Biochemist: The target is a bacteriophage protein, possibly just one domain of it, and the binder is an 83-residue minibinder.

Target sequence: MNVVPITGRRPEEHPKATHLPLCTVLTPELARCLEAVNSATRALRQARIPIEQTSVLDRRLFIREEDSLRLHRHFRKAIRGIRQTTYGMVTVHVVSLLDVDVAWTTPVKEQDQ

Starting binder: QTIREIFRRAEEEGSALLVLPGGNIALVHVDPDGRLELFFAGLSEEEAEEEAKEFLRDNKEAKIIDVARDPDLPKTTVVIIEF

Backbone model:
């Protein structure tokens, strides 16, 4: 069970905080991020793809490299926006799956001779 | 992570994100009466209650006292927990 810290925002927009009848931390924007992440998480778990890391604010789920083929096979019609970026010895692969990104990394083997 | 640890963290930081056993994520808030509020975006009342029950399996001192849809947040269920 994991607790993911959120980037704290002071609720300056609620100066009279004698009672909090609605959540001043959970904005509609954050709720939409959580909804997208929770929906994608359920879909990946149903496809038996473990999630290694979740970045809620970035709407990004990290999976193992070995599960990327399973991702493509199960979600072929839903996957959009295939891209990759190399950072030194690591290439980050990202695909868009509905409202979230799903990512994995691979090592760069032939670039450092 | 125990319910007491998440309670303390939510008090200190104003809120916290909790990953439930089913993989869904809830925002945790402590109300003025010292109760936990779990906000489940994208879950029905039935789904949120099931997730909360699974979380409380090892925390028998705590109980769910309310499950309701939030009128102002999109597709969000609130589960209220007391111990």
């Amino acid at each position: 069970m994991n607790v993911v810290p959120i980037t704290g925002r002071r609720p300056e927009e609620h100066p009279k905080a004698t009672h909090l009848p609605l959540c001043t931390v959970l904005t509609p924007e954050l709720a939409r991020c959580l909804e997208a992440v929770n929906s994608a998480t359920r879909a990946l778990r149903q496809a038996r793809i473990p999630i290694e890391q979740t970045s809620v604010l970035d709407r990004r789920l990290f999976i193992r490299e070995e599960d990327s083929l399973r991702l493509h096979r199960h979600f072929r019609k839903a996957i959009r926006g295939i891209r990759q970026t190399t950072y030194g010895m690591v290439t980050v692969h990202v695909v868009s799956l509905l409202d979230v990104d799903v990512a994995w990394t691979t090592p760069v083997k032939e670039q450092d001779q | 992570q125990t319910i007491r640890e998440i309670f303390r963290r939510a008090e200190e930081e104003g809120s916290a994100l909790l990953v439930l056993p089913g993989g869904n994520i809830a925002l945790v808030h402590v109300d003025p009466d010292g109760r936990l509020e779990l906000f489940f975006a994208g879950l029905s009342e039935e789904e949120a209650e099931e997730e909360a029950k699974e979380f409380l399996r090892d925390n028998k001192e705590a109980k769910i006292i309310d499950v309701a849809r939030d009128p102002d947040l999109p597709k969000t269920t609130v589960v209220i927990i007391e111990f």

Where does the binder sit?

Structural biologist: On a largely helical face of the target, where hydrophobic Leu26, Leu34 and Val56 lie alongside polar Glu35, Asn38 and Arg42. Every binding verdict here, like every structure, is computed rather than measured. Each trial makes swaps in the parent sequence, meaning the best binder so far, and is judged against it.

Biochemist: The first trial is R9K+I25L. Binder Arg9 has no steady contact, while Ile25, on the second strand, touches target Leu34 and Thr54 and hydrogen-bonds through its backbone to Asn38. Does the variant outperform the parent sequence?

Structural biologist: No, it is predicted to underperform. No reliable pose emerges, so the new contacts are unknown. Leucine's different branching may fit poorly, though either swap could be responsible.

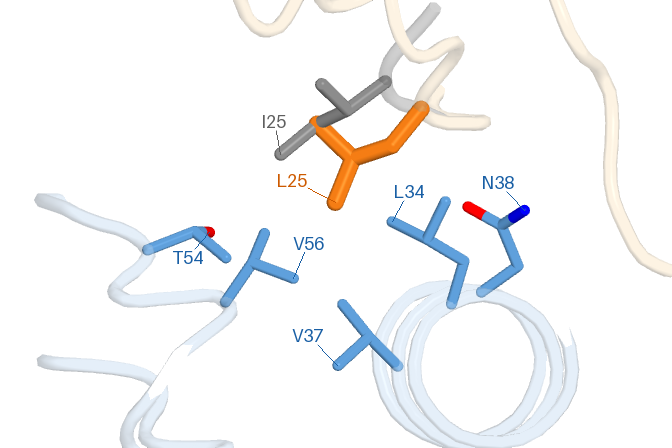
I25L beside target Leu34, Val37, Asn38, Thr54 and Val56, with the old side chain gray, the new one orange and target residues blue. The close-ups each come from a single predicted structure, whose polar contacts are dashed; the text goes by what most predictions agree on, which may be fewer bonds.

Biochemist: Binder His29 has no steady partner, and Lys75 forms a salt bridge with target Glu35. What's the binding outcome of H29D+K75Y?

Structural biologist: A predicted reduction. The binder cannot be placed with confidence. Tyrosine lacks the charge to pair with that glutamate, which may matter, as may the added aspartate.

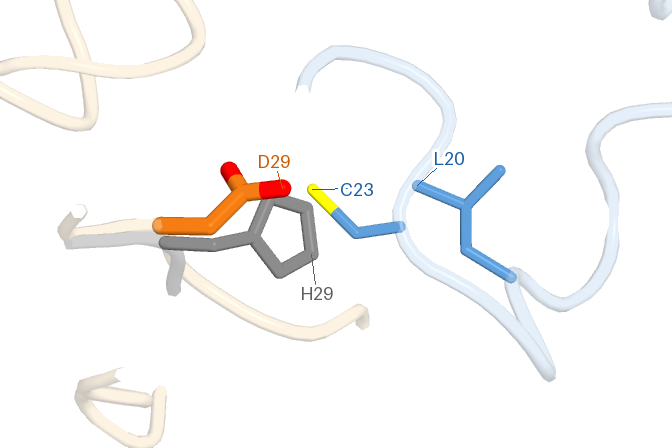
H29D near target Leu20 and Cys23, with the variant laid onto the earlier design's pose.

Biochemist: Binder Leu17 rests on target Val56, and Pro74 on target Pro28 and Ala31. How does L17M+P74L affect the favourability of binding?

Structural biologist: It is essentially unaffected in the prediction. The binder shifts, Met17 meets target Leu30, and Leu74 finds no lasting partner. One hydrophobic contact seems to replace another, and the proline looks dispensable.

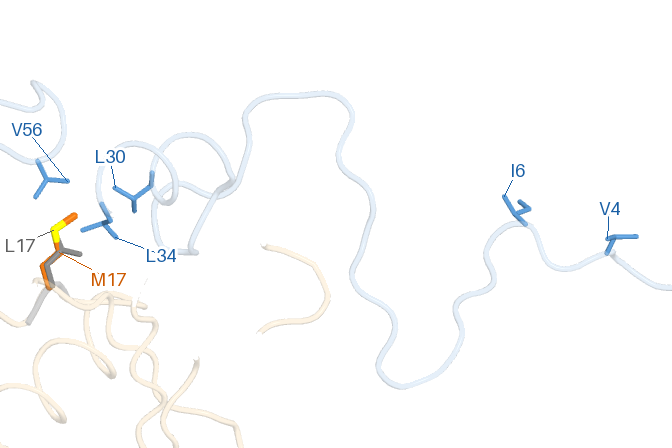
L17M among target Val4, Ile6, Leu30, Leu34 and Val56.

Biochemist: Binder Leu43 lies against target Asn38, while Phe55 has no steady contact. Is L43P+F55M a better binder than the parent sequence?

Structural biologist: No, predicted performance is on par. Pro43 only grazes target Asn38, Met55 stays uninvolved, and binder Glu47 gains a salt bridge to target Arg42, perhaps offsetting the lost packing.

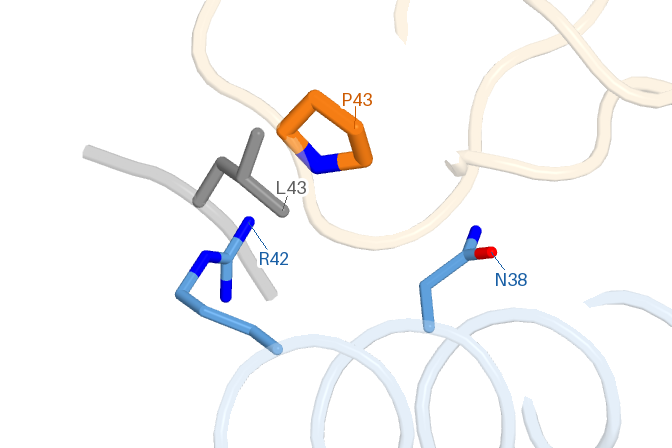
L43P beside target Asn38 and Arg42.

Biochemist: Binder Leu27 touches target Leu26, and Pro32 has no regular partner. What comes of L27A+P32R?

Structural biologist: No meaningful shift in computed binding. Ala27 still reaches target Leu26 and Arg32 adds no contact, so a large side chain seems unnecessary at position 27.

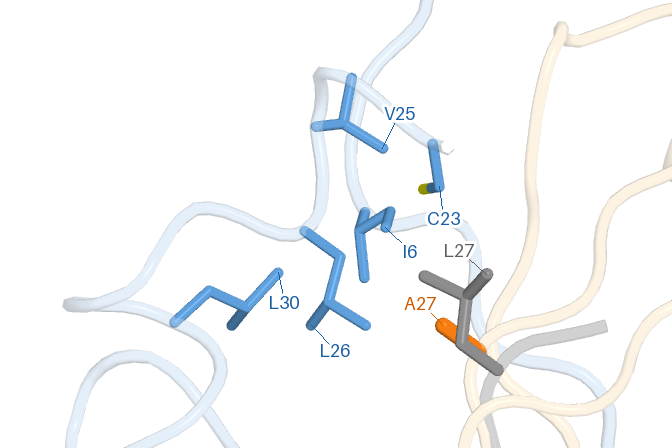
L27A with target Ile6, Cys23, Val25, Leu26 and Leu30.

Biochemist: Binder Ala41, on the third strand, nestles against target Ala31, Leu34 and Glu35. Its backbone bonds to target Asn38, and that of binder Gly42 to target Arg42. How does favourability respond to A41L+G42Y?

Structural biologist: It is predicted to go down. There is no trustworthy pose to inspect, but two bulky side chains could keep the backbone too far from the target helix for those hydrogen bonds.

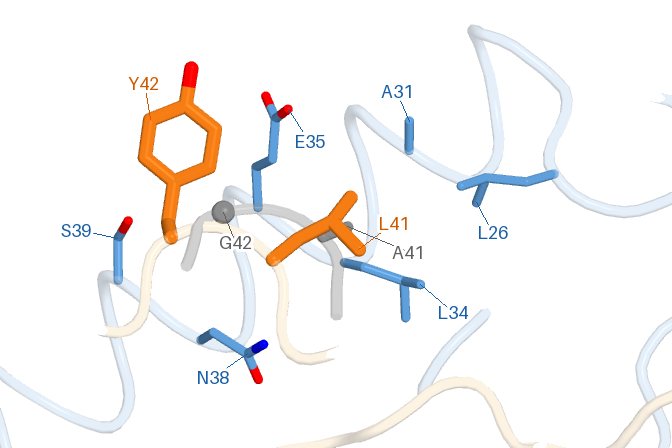
A41L+G42Y with target Leu26, Ala31, Leu34, Glu35, Asn38 and Ser39.

Biochemist: N24Y+A41P changes that same alanine along with binder Asn24, which touches target Asn38 and hydrogen-bonds to Arg42. Does it outperform the parent sequence?

Structural biologist: Yes, by a wide predicted margin, and it becomes the parent sequence. Tyr24 lies across target Asn38, Thr41, Arg42 and Arg45. Pro41 keeps alanine's contacts, backbone bond included, and adds target Leu26. In the shifted pose, binder Glu47 and Glu51 pair with target Arg42 and Arg45, while binder Lys75 loses its salt bridge. The aromatic ring probably supplies a broad packing surface and proline may stiffen the backbone, but the credit cannot be divided.

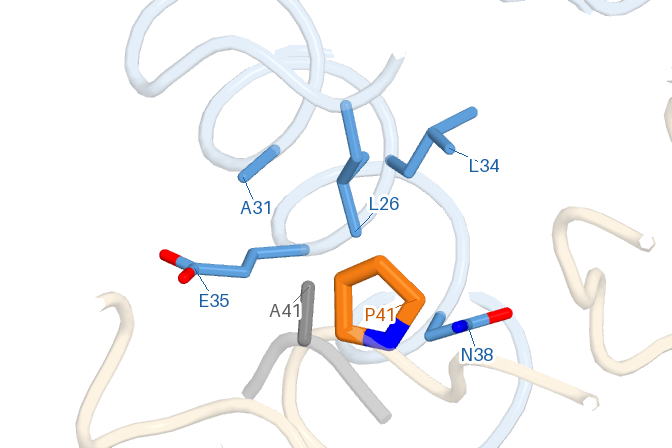
A41P against target Leu26, Ala31, Leu34, Glu35 and Asn38.

Biochemist: Binder Gly23 brushes target Asn38, Thr41 and Thr54, and Leu43 still leans on that asparagine. What's the outcome of G23Q+L43D?

Structural biologist: A large reduction in predicted binding, with no dependable pose. Glutamine may not fit where glycine does, and aspartate puts a charge where leucine offers packing. Either could hurt.

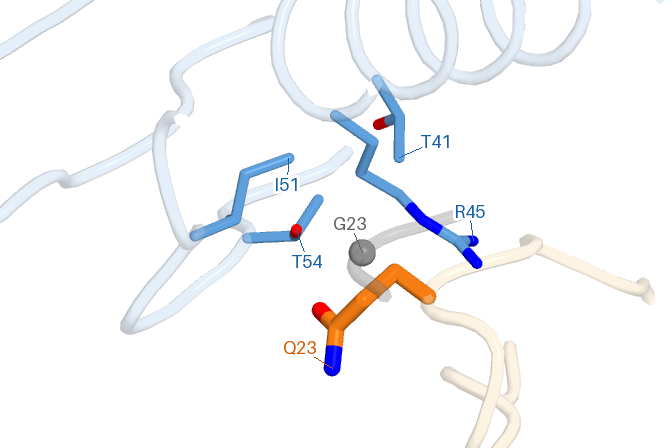
G23Q near target Thr41, Arg45, Ile51 and Thr54.

Biochemist: Binder Asp66 and Ala68, on the fourth strand, make no steady contacts. What does D66Y+A68G do to favourability?

Structural biologist: It stays about level, as modelled. The binder moves, Tyr66 reaches target Leu20, and binder Ile3 and Phe7 settle on the target's Val56 and Leu57 patch. Extra contacts evidently do not guarantee a gain.

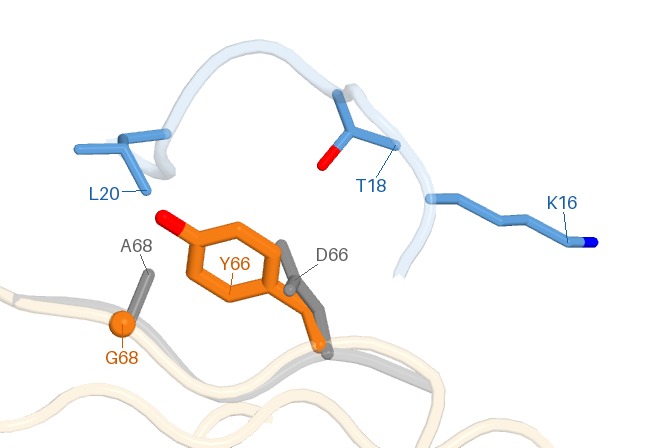
D66Y+A68G near target Lys16, Thr18 and Leu20, with the old binder laid onto the new pose.

Biochemist: Binder Ser15 touches target Val25, and Asp66 remains unengaged. Does S15A+D66E beat the parent sequence?

Structural biologist: No, the two are predicted to be on par. Despite a shift in pose, Ala15 keeps serine's contact and Glu66 finds none, suggesting that the serine hydroxyl contributes little.

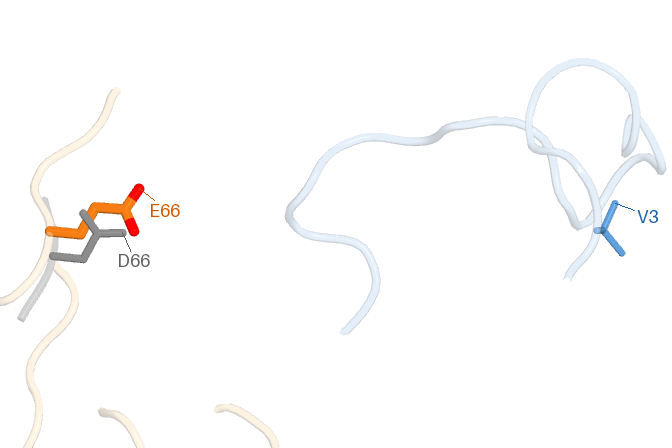
D66E with target Val3.

Biochemist: Binder Ile25 now sits among target Leu34, Val37, Thr54 and Val56, and Lys75 rests against target Glu35. What's the binding outcome of I25V+K75N?

Structural biologist: A predicted improvement, and both swaps join the parent sequence. Binder Val25 lets go of target Thr54 but keeps the hydrophobic contacts and the backbone bond to Asn38. Asn75 hydrogen-bonds to target Glu35. As the pose adjusts, binder Leu17 reaches target Leu57, Val19 meets target Thr54, and the Gly22 backbone bonds to target Arg45. The smaller valine may let its neighbours settle closer, though the asparagine could contribute too.

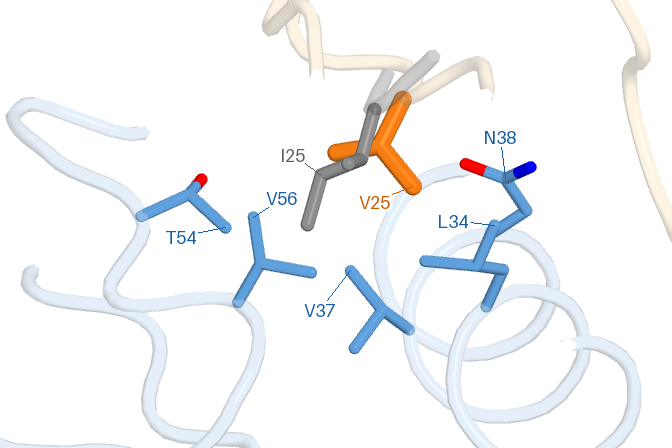
I25V among target Leu34, Val37, Asn38, Thr54 and Val56.

Biochemist: V25I+F39L restores isoleucine in that hydrophobic patch and replaces binder Phe39, which covers target Leu22 and Leu26. How is favourability affected?

Structural biologist: It falls sharply in the prediction. Ile25 regains target Thr54 but misses Val37, Leu39 scarcely reaches target Leu26, and binder Leu17 and Val19 lose their newly gained contacts. Crowding at 25 and lost aromatic coverage at 39 are both plausible causes.

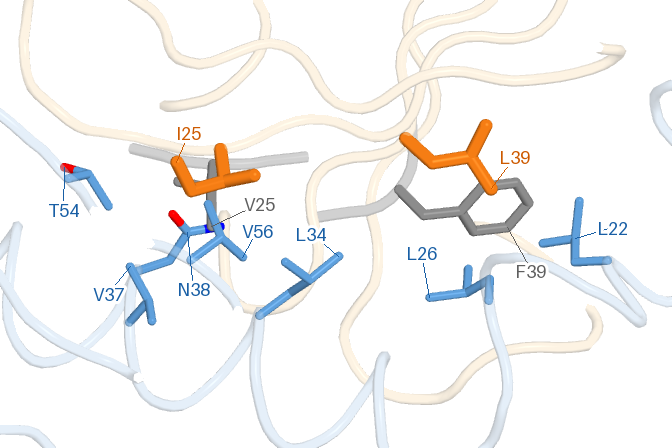
V25I+F39L with target Leu22, Leu26, Leu34, Val37, Asn38, Thr54 and Val56.

Biochemist: Binder Leu17 contacts target Leu34, Val56 and Leu57, while Asp70 skims target Leu22. Does L17F+D70F outperform the parent sequence?

Structural biologist: No, expected binding is on par. Phe17 adds target Leu30 and Phe70 lies on target Leu22, but binder Val19 and Gly22 lose their contacts as others form. Both rings seem to fit, with gains and losses perhaps cancelling.

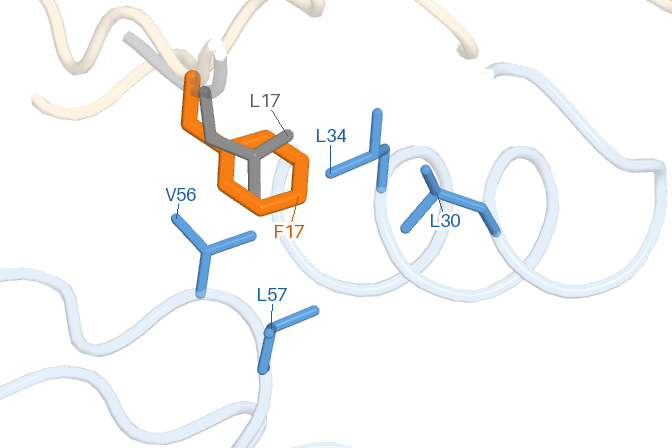
L17F against target Leu30, Leu34, Val56 and Leu57.

Biochemist: Binder Tyr24 spans target Asn38, Thr41, Arg42 and Arg45, with Leu43 also on that asparagine. What results from Y24R+L43F?

Structural biologist: A steep reduction in predicted binding. Arg24 keeps target Asn38 and Thr41 but brings its positive charge close to Arg42, and several binder contacts slip as the pose changes. Phe43 retains leucine's contact, so repulsion and the missing tyrosine ring are the likelier explanation.

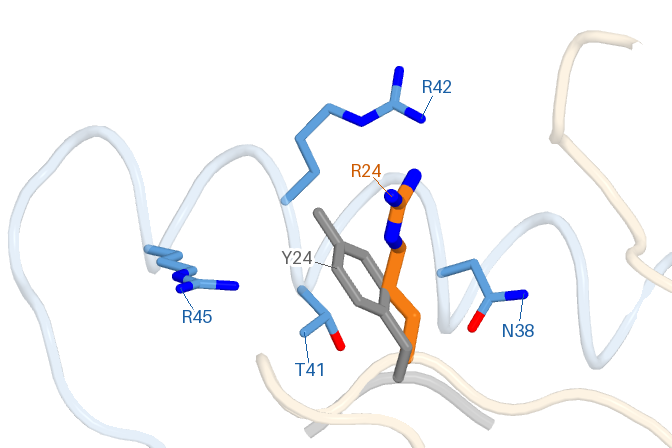
Y24R beside target Asn38, Thr41, Arg42 and Arg45.

Biochemist: Binder Val30 has no steady contact, and Glu47, on the second helix, pairs with target Arg42. Which way does favourability move with V30Y+E47D?

Structural biologist: Down, according to the prediction. The shorter Asp47 hardly reaches that arginine, and Tyr30 finds no partner. The lost bridge might matter, but tyrosine could instead disturb the binder's own packing.

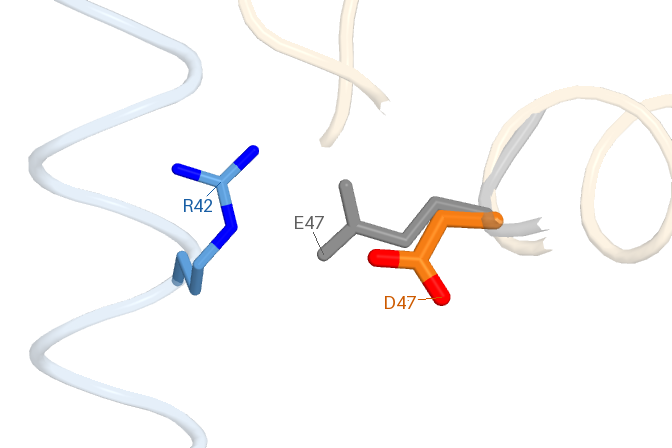
E47D near target Arg42, with the old binder laid onto the new pose.

Biochemist: Binder Ser15 sits on target Val25, and Pro41 on target Ala31, Leu34 and Glu35. What's the outcome of S15E+P41A?

Structural biologist: A reduction in modelled binding. Glu15 only brushes target Ile6, Val25 and Leu26, while Ala41 keeps proline's contacts. Binder Leu27 and His29 also lose some packing. A charge beside hydrophobic residues, a looser backbone, or both may be responsible.

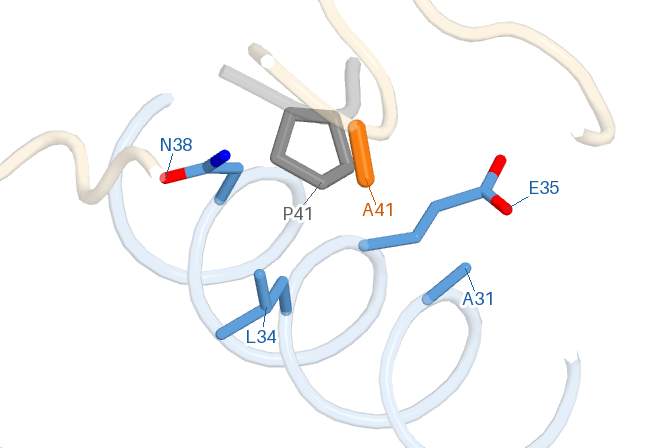
P41A against target Ala31, Leu34, Glu35 and Asn38.

Biochemist: Binder Leu27 touches target Val25 and Leu26, and Glu51 forms a salt bridge with target Arg45. How does L27I+E51D affect favourability?

Structural biologist: It is predicted to drop a long way. Ile27 trades target Val25 for Leu34, Asp51 loses the bridge, and binder Leu17, Val19 and Val25 each shed a contact. Since alanine is tolerated at 27 in the starting binder, I suspect isoleucine's branching or aspartate's short reach more than a need for leucine.

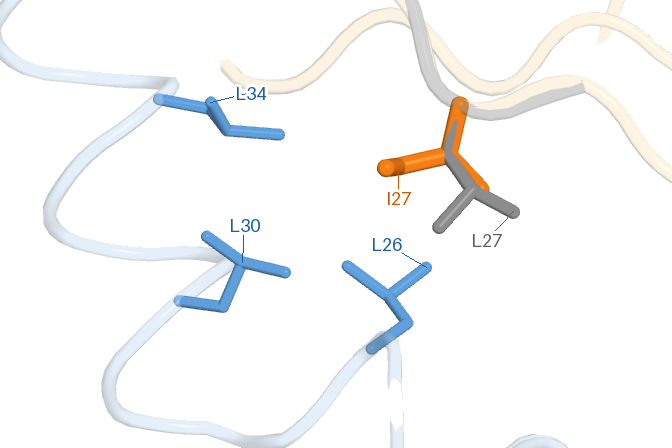
L27I near target Leu26, Leu30 and Leu34, with the old binder laid onto the new pose.

Biochemist: Binder Glu13 grazes target Leu20, and binder Val25 fits against target Leu34, Val37 and Val56. Does E13I+V25M improve on the parent sequence?

Structural biologist: No, it is predicted to underperform badly. Ile13 has no steady contact. Met25 keeps valine's partners and adds target Thr54, while binder Val19 loses that threonine and Leu17 loses target Leu57. This echoes the return to isoleucine, suggesting that bulk at 25 displaces the first strand.

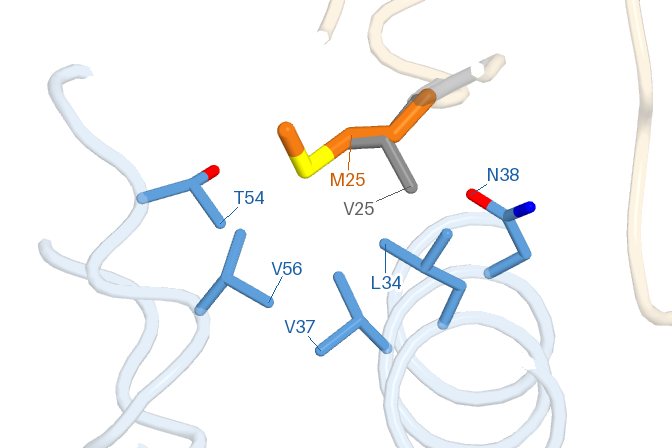
V25M among target Leu34, Val37, Asn38, Thr54 and Val56.

Biochemist: E13K+E47A replaces binder Glu13, at the edge of target Leu20, and Glu47, the partner of target Arg42. What's the binding outcome?

Structural biologist: No meaningful shift is predicted. Lys13 remains marginal and Ala47 loses the salt bridge entirely. Unless the lysine compensates, that bridge is dispensable, which points toward the tyrosine as the trouble in V30Y+E47D.

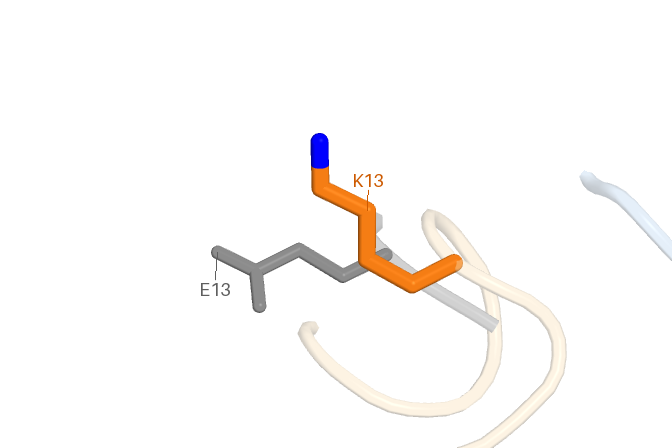
E13K, with no target residue close enough to be drawn.

Biochemist: Which design is best overall?

Structural biologist: The one carrying N24Y+I25V+A41P+K75N. It has a confidently modelled interface and is predicted to bind far better than the starting binder.

Final sequence: QTIREIFRRAEEEGSALLVLPGGYVALVHVDPDGRLELFFPGLSEEEAEEEAKEFLRDNKEAKIIDVARDPDLPNTTVVIIEF

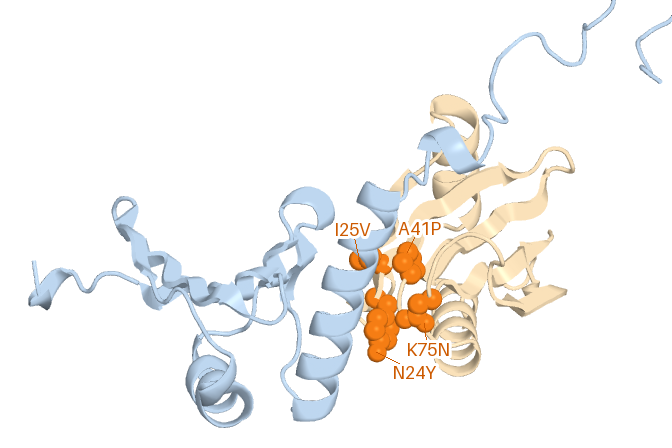
The whole final complex, with the target pale blue, the binder pale orange and side chains that differ from the start as orange spheres.

Biochemist: So what does this target want from a binder?

Structural biologist: The swaps come in pairs, so preferences at single positions are inferences. The predictions favour strands held close to the target helix, with backbone hydrogen bonds from binder positions 25 and 41 to target Asn38. Compact side chains suit those positions: valine at 25, facing target Leu34, Val37 and Val56, and proline at 41, facing target Ala31, Leu34 and Glu35.

Around that centre, they favour aromatic rings, with binder Tyr24 across target Arg42 and Arg45, and Phe39 over target Leu22 and Leu26. Binder Glu51 offers the reach to pair with target Arg45, and Asn75 a hydrogen bond to target Glu35. Binder position 17 accepts several hydrophobic residues, while 47, 66 and 74 appear to contribute little.

In the binder, the predictions argue against extra bulk at 23, 25, 41 and 42, a positive charge at 24, acidic residues at 15 and 43, and shorter side chains at 39 and 51.